# Editing a helical minibinder against FlgB

A tyrosine on a helix of FlgB, a flagellar basal body rod protein from Spirochaetota, sits amid a hydrophobic patch bordered by charged side chains. A 67-residue minibinder is modelled against this site. No binder here has been made or tested; all structures and binding effects are predictions.

Target: MLFGTNSDFGKKMEIFRMSLQATSLRRQVIADNIANADTPFFKRAEVTFESQLKRALDSERKESFPALLTDKRHMAFEEYIDYRGVKPQIRIEYDSNYRNDKNNVDIDKEMTDATKNAMQYNALLEAYSRNIRILDTVMR

Starting binder: SLEELKADMLKLAKRIREDPKGSEEVKDKLVNLLIEAANKEDPDEVLEIALDFFEAAGEFMEERRNQ

The predicted pose of the binder on its target:
């Protein structure tokens, strides 16, 4: 759909959308963990996304090599992964019963994760602002 | 900050409205997206609409360059 959407711009916008979804979901999940820090038997959840996205993007770089990588001596050990199929995944952590109430929430860790996630969200805001200002400058 | 982003979006909307080049239909779409995004209170909604704007903006810049 995006015209002249070379892989750079359209792809960057798709990754921004995926990253926004992941950081928003993670914010909610961390808030739920913190809200249940005193709930007996509660098991924290986490959101995974960035490592999966990186793995998919790395597979594209290897896909760009010529057919020599498909030589029978160079078995295709690394499969192409379409980054557009990468989605944030919620994982519930069942192990780790450090507490007497069988709750596995560590408030200090959750707060650290919340801060890291907030920093990622702010980086998205700054990236959006930069792109807006670039367009404004180009149109002057 | 979110308020700075909103201000930048409204400034750009004015610039697009004043641009003599480009399809008026596309310019109207872009301006409406920017104004709608800037009027949202939820930062997530602002960013989602801003992404819709960026997608449409690619079409506008291509058309503008060809005129």
């Amino acid at each position: 759909m995006l015209f002249g959407t070379n892989s750079d711009f359209g792809k960057k916008m798709e990754i921004f959308r995926m990253s926004l979804q992941a950081t928003s979901l993670r914010r909610q999940v961390i808030a739920d963990n913190i809200a249940n820090a005193d709930t007996p038997f509660f098991k924290r959840a986490e959101v995974t996304f960035e490592s999966q996205l990186k793995r998919a993007l790395d597979s594209e770089r290897k896909e760009s090599f010529p057919a020599l990588l498909t030589d029978k001596r160079h078995m295709a050990f690394e499969e192409y992964i379409d980054y557009r199929g990468v989605k944030p995944q919620i994982r519930i952590e069942y192990d780790s019963n450090y507490r007497n109430d069988k709750n596995n929430v560590d408030i200090d860790k959750e707060m650290t994760d919340a801060t890291k996630n907030a920093m990622q969200y702010n980086a998205l805001l700054e990236a959006y602002s930069r792109n807006i200002r670039i367009l404004d400058t180009v149109m002057r | 900050s979110l308020e700075e982003l909103k201000a930048d979006m409204l400034k750009l909307a004015k610039r697009i409205r004043e641009d003599p080049k480009g399809s008026e239909e596309v310019k109207d779409k872009l301006v409406n997206l920017l104004i709608e995004a800037a009027n949202k209170e939820d930062p997530d909604e602002v960013l989602e609409i801003a992404l819709d704007f960026f997608e449409a903006a690619g079409e506008f810049m291509e058309e503008r360059r060809n005129q």

Each mutant is compared with the reference, the best design so far. Edited residues belong to the binder, and their contact partners to the target.

## Leu5→Ala and Arg15→Phe

Should the binder carry Leu5→Ala and Arg15→Phe, its predicted affinity falls sharply. In the reference's first helix, Leu5 lies against Tyr128 and Ser129, and Arg15 forms a salt bridge with target Asp136. Alanine is shorter and phenylalanine uncharged, but the mutant has no reliable placement to show which matters.

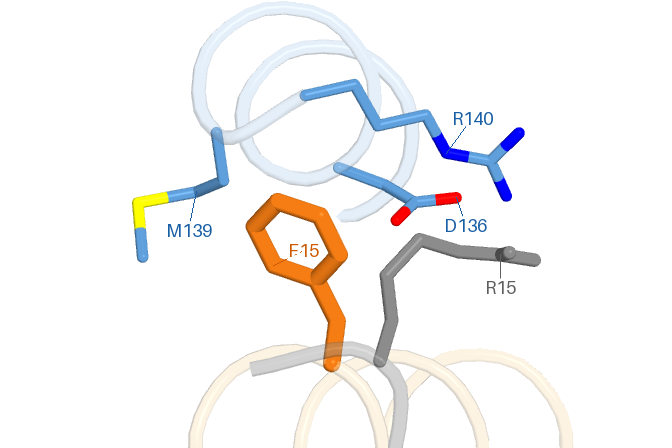
Arg15→Phe beside Asp136, Met139 and Arg140, with the old side chain gray, the new one orange and target residues blue. The close-ups each come from a single predicted structure, whose polar contacts are dashed; the text follows the consensus of the predictions, so the two can differ.

## Asp44→Thr and Leu51→Phe

The Asp44→Thr, Leu51→Phe mutant is computed to bind far more weakly. On the third helix, Thr44 still hydrogen-bonds to target Tyr121 but loses aspartate's salt bridge with Arg27 and hydrogen bond to Ser24. Phe51 gives up Phe16 and Tyr128 and touches Glu14.

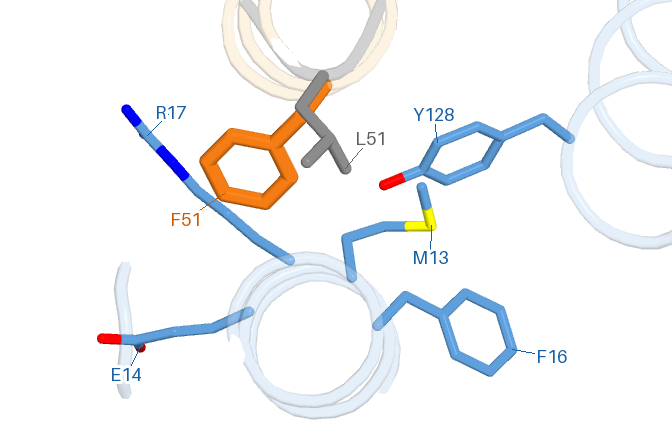
Leu51→Phe with target Met13, Glu14, Phe16, Arg17 and Tyr128.

## Asp8→Asn and Phe54→Tyr

Were the binder to take on Asp8→Asn and Phe54→Tyr, the expected result would be a large loss of binding. No dependable complex emerges. Asparagine lacks the charge that pairs with target Arg133, and tyrosine may put a hydroxyl into the largely nonpolar pocket that Phe54 fills.

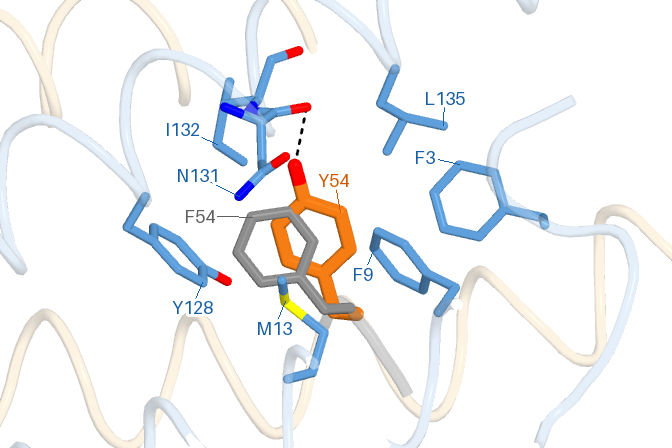
Phe54→Tyr with target Phe9, Met13, Tyr128, Ile132 and Leu135.

## Glu24→Gln and Leu47→Met

With Glu24→Gln and Leu47→Met, predicted affinity holds about steady. Position 24, on the second helix, stays clear of the target. Met47 keeps leucine's contacts with Leu20, Tyr121, Leu125 and Tyr128 and adds Leu124, without evident benefit. Neither edit is retained.

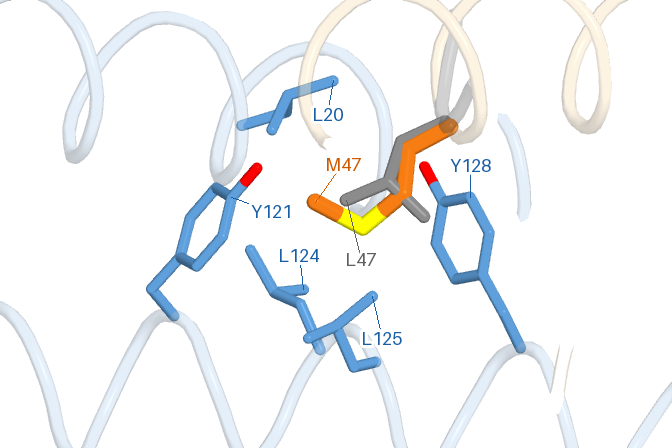
Leu47→Met with target Leu20, Tyr121, Leu124, Leu125 and Tyr128.

## Arg15→Glu and Arg64→Ser

For Arg15→Glu with Arg64→Ser, modelled binding is weaker than the reference's. Glu15 pairs with target Arg140 but faces the like charge of Asp136 and no longer lies on Met139, probably a poor exchange. Ser64 loses only marginal contact with Val138 and Met139.

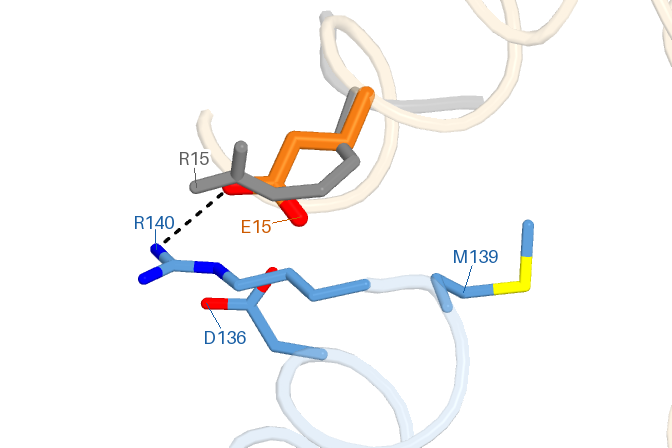
Arg15→Glu with target Asp136, Met139 and Arg140.

## Asp8→Leu and Leu51→Ile

Introducing Asp8→Leu and Leu51→Ile brings a predicted loss of binding. Leu8 rests on Ser129 and Arg133 without a salt bridge, while β-branched Ile51 keeps Arg17 and Tyr128 but leaves Met13 and Phe16. Binder Phe54 also slips off Leu135.

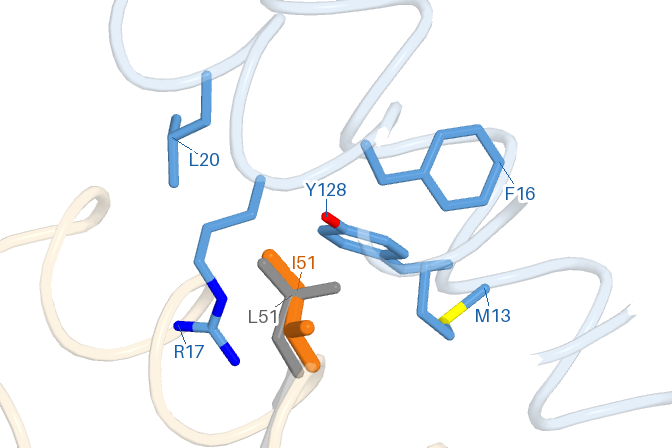
Leu51→Ile with target Met13, Phe16, Arg17 and Tyr128.

## Glu48→Arg and Phe54→Asn

Should the binder carry Glu48→Arg and Phe54→Asn, its computed affinity drops steeply. Charge reversal removes the salt bridge to target Arg17. Small, polar Asn54 touches Met13 and hydrogen-bonds to Tyr128 but vacates the rest of the pocket, which likely adds to the loss.

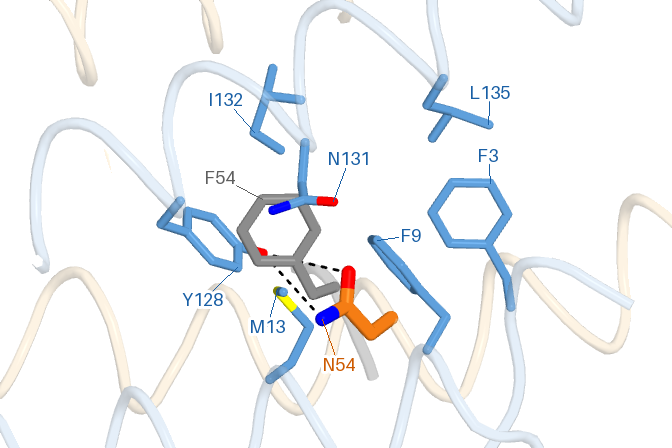
Phe54→Asn with target Phe9, Met13, Tyr128, Ile132 and Leu135.

## Glu48→Val and Glu62→Thr

The Glu48→Val, Glu62→Thr mutant is predicted to bind more weakly. Val48 cannot pair with Arg17 and only grazes Leu20. Since Glu62 merely brushes Phe3 and Gly4 in the reference, the missing salt bridge is the likelier cause.

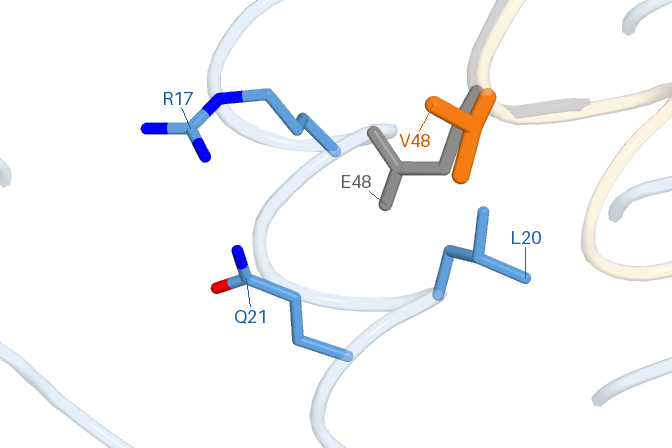
Glu48→Val with target Arg17, Leu20 and Gln21.

## Leu47→Met and Ala50→Val

Were the binder to take on Leu47→Met and Ala50→Val, the expected result would be improved binding. Met47 again reaches Leu124, and Val50 sets more hydrocarbon against Tyr128 than alanine does. Because Met47 brings no gain alongside Gln24, valine or the combination probably accounts for this one. Both edits enter the reference.

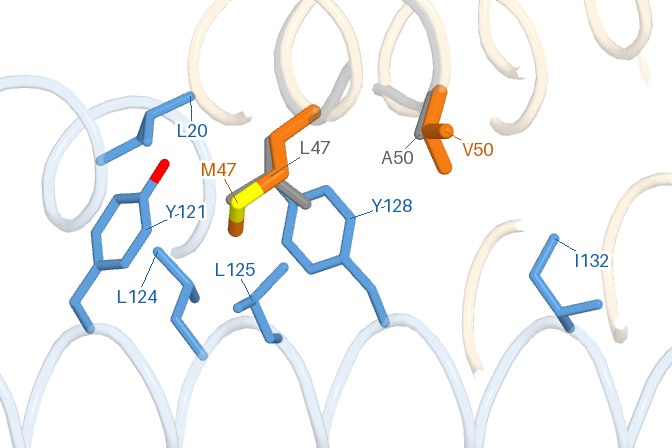
Leu47→Met and Ala50→Val with target Leu20, Tyr121, Leu124, Leu125 and Tyr128.

## Lys11→Tyr and Leu34→Ser

With Lys11→Tyr and Leu34→Ser, predicted affinity falls markedly. Tyr11 lies against Asp136, which lysine only skims in this reference, and Ser34 loses a faint contact with Ile132. These small differences hardly explain the result; a polar serine on the second helix may weaken the binder's own core.

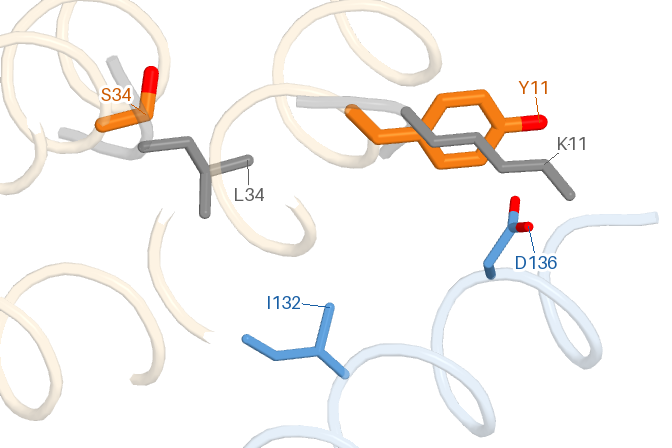
Lys11→Tyr and Leu34→Ser with target Ile132 and Asp136.

## Glu4→His and Leu51→Glu

For Glu4→His with Leu51→Glu, computed binding is weaker. His4 removes a like-charge pairing with target Glu126. Glu51 gains a salt bridge to Arg17, but approaches acidic Glu14 and abandons Phe16 and Tyr128, so the new charge may cost more than it returns.

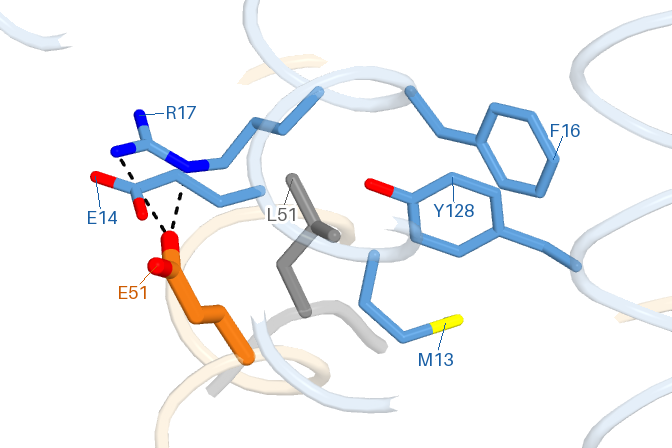
Leu51→Glu with target Glu14, Phe16, Arg17 and Tyr128.

## Phe53→Asp and Arg65→Lys

Adopting Phe53→Asp and Arg65→Lys causes a large predicted loss of binding, with no credible bound arrangement. Phe53 covers target Ile132 and Leu135, where a carboxylate would be costly to bury. That seems more consequential than the conservative swap at Arg65, which only skims Phe3.

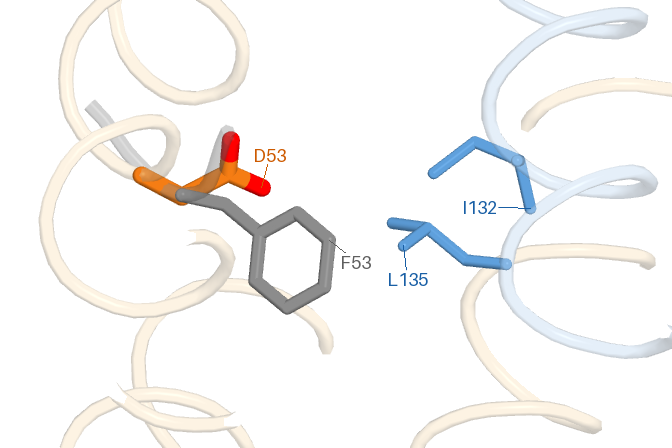
Phe53→Asp, overlaid on the earlier design's pose, with target Ile132 and Leu135.

## Leu5→Glu and Leu12→Ile

Should the binder carry Leu5→Glu and Leu12→Ile, its expected affinity falls sharply, and its placement becomes uncertain. Glutamate replaces a nonpolar neighbour of Tyr128, while isoleucine reshapes the side chain that meets Ile132, Leu135 and Asp136. Either could unseat the first helix.

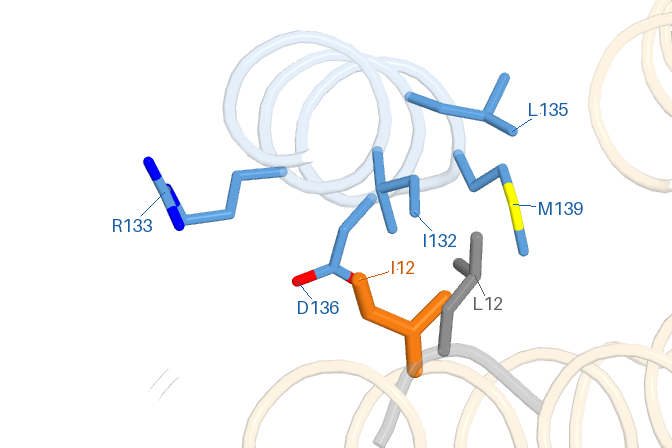
Leu12→Ile with target Ile132, Leu135 and Asp136.

## Asp19→Phe and Leu51→His

The Asp19→Phe, Leu51→His mutant is modelled as binding far more weakly. Phe19, in a loop, touches Met139 just as aspartate does. His51 exchanges Phe16 and Tyr128 for Glu14, and binder Asp44 loses its salt bridge to Arg27, suggesting that the third helix shifts.

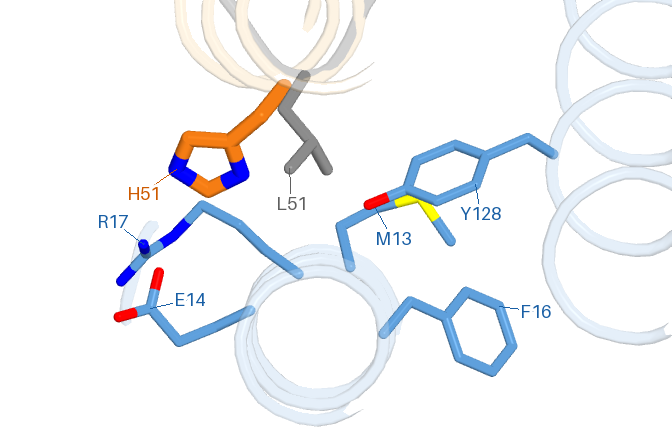
Leu51→His with target Glu14, Phe16, Arg17 and Tyr128.

## Asp44→Glu and Phe60→Trp

Were the binder to take on Asp44→Glu and Phe60→Trp, predicted binding would decline. Glu44 keeps the Arg27 salt bridge and reaches Ser24 but loses a hydrogen bond to Tyr121; Trp60 stays on Met139. Binder Phe54 leaves Tyr128, perhaps because the larger side chains alter the seating.

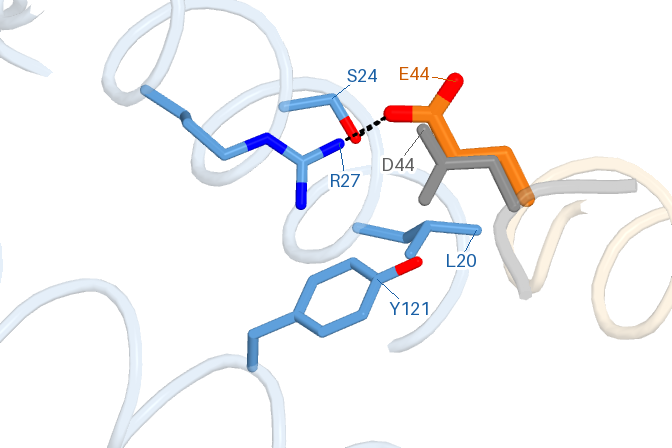
Asp44→Glu with target Ser24, Arg27 and Tyr121.

## Arg15→Trp and Leu51→Trp

With Arg15→Trp and Leu51→Trp, computed affinity drops steeply. Trp15 lies on Met139 and Arg140 but cannot bridge to Asp136. Trp51 trades Phe16 and Tyr128 for Met13, and binder Met47 loses Tyr121 and Leu124, consistent with a ring too bulky for the site.

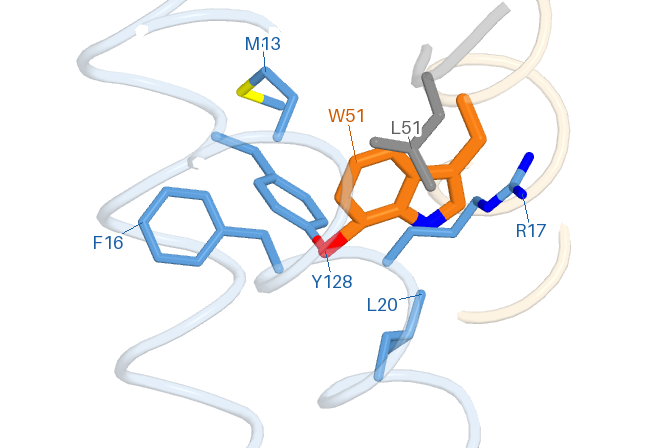
Leu51→Trp with target Met13, Phe16, Arg17 and Tyr128.

## Glu4→Gln and Asp8→Ile

For Glu4→Gln with Asp8→Ile, predicted binding is on par with the reference's. Gln4 removes the like charge near Glu126, while Ile8 lies across Ser129, Ile132 and Arg133 without a salt bridge. That bridge appears dispensable, at least in this pairing. Neither edit is kept.

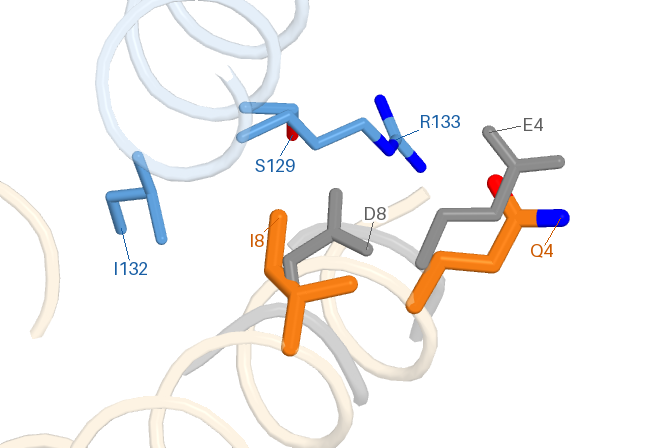
Asp8→Ile and Glu4→Gln with target Ser129, Ile132 and Arg133.

## Asp19→Met and Phe54→Lys

Introducing Asp19→Met and Phe54→Lys gives a large expected loss of binding. Met19 preserves the Met139 contact, but Lys54 meets only Phe3 and Phe9, leaving Met13, Tyr128, Asn131, Ile132 and Leu135. A charged side chain presumably cannot replace the buried ring.

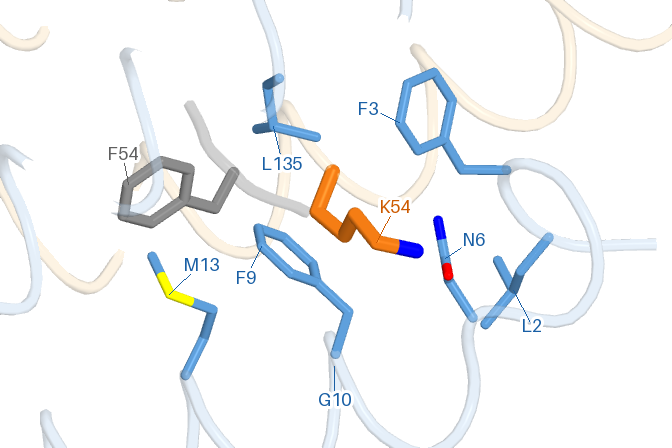
Phe54→Lys with target Phe3, Phe9, Met13 and Leu135.

## Leu51→Ala and Gly58→Pro

Should the binder carry Leu51→Ala and Gly58→Pro, its predicted affinity rises. Ala51 touches only Arg17, so leucine's contacts with Phe16 and Tyr128 are not indispensable. Pro58 rests on Phe9, whereas glycine only brushes Phe3. A smaller residue may let the helix settle while proline adds nonpolar contact, but neither is tried alone. Both edits are carried forward.

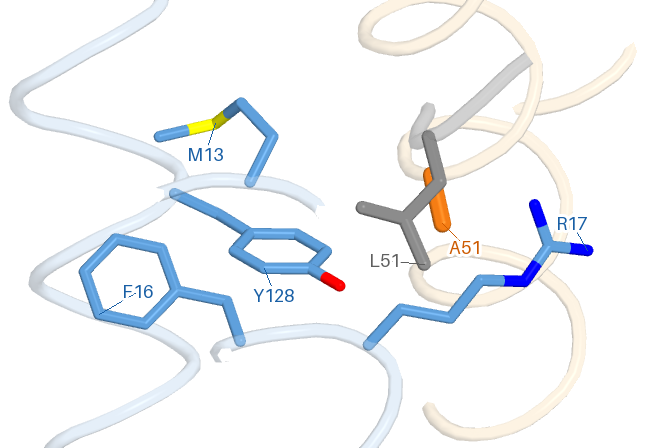
Leu51→Ala with target Met13, Phe16, Arg17 and Tyr128.

## What FlgB wants from a binder

The best design combines Leu47→Met, Ala50→Val, Leu51→Ala and Gly58→Pro, and is predicted to bind far better than the starting binder.

Final binder: SLEELKADMLKLAKRIREDPKGSEEVKDKLVNLLIEAANKEDPDEVMEIVADFFEAAPEFMEERRNQ

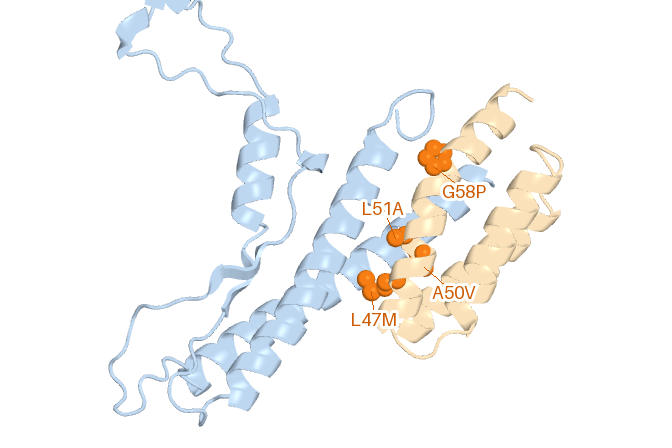
The final complex, with the target pale blue, the binder pale orange and side chains that differ from the start as orange spheres.

The predictions favor a nonpolar centre covering target Tyr128, Ile132 and Leu135, supplied by binder Leu5, Leu12, Met47, Val50, Phe53 and Phe54. Every mutant that puts a polar or charged group at position 5, 53 or 54 fares far worse. Alanine at 51 is favored together with proline at 58, whereas mutants with aromatic, β-branched or acidic residues at 51 all lose ground.

Around this centre, the models favor complementary charges: binder Arg15 against target Asp136, Asp44 against Arg27 and Tyr121, and Glu48 against Arg17. Removing or reversing these charges is disfavored, while position 8 can tolerate isoleucine. Because every edit is made in a pair, these preferences for individual positions remain inferences.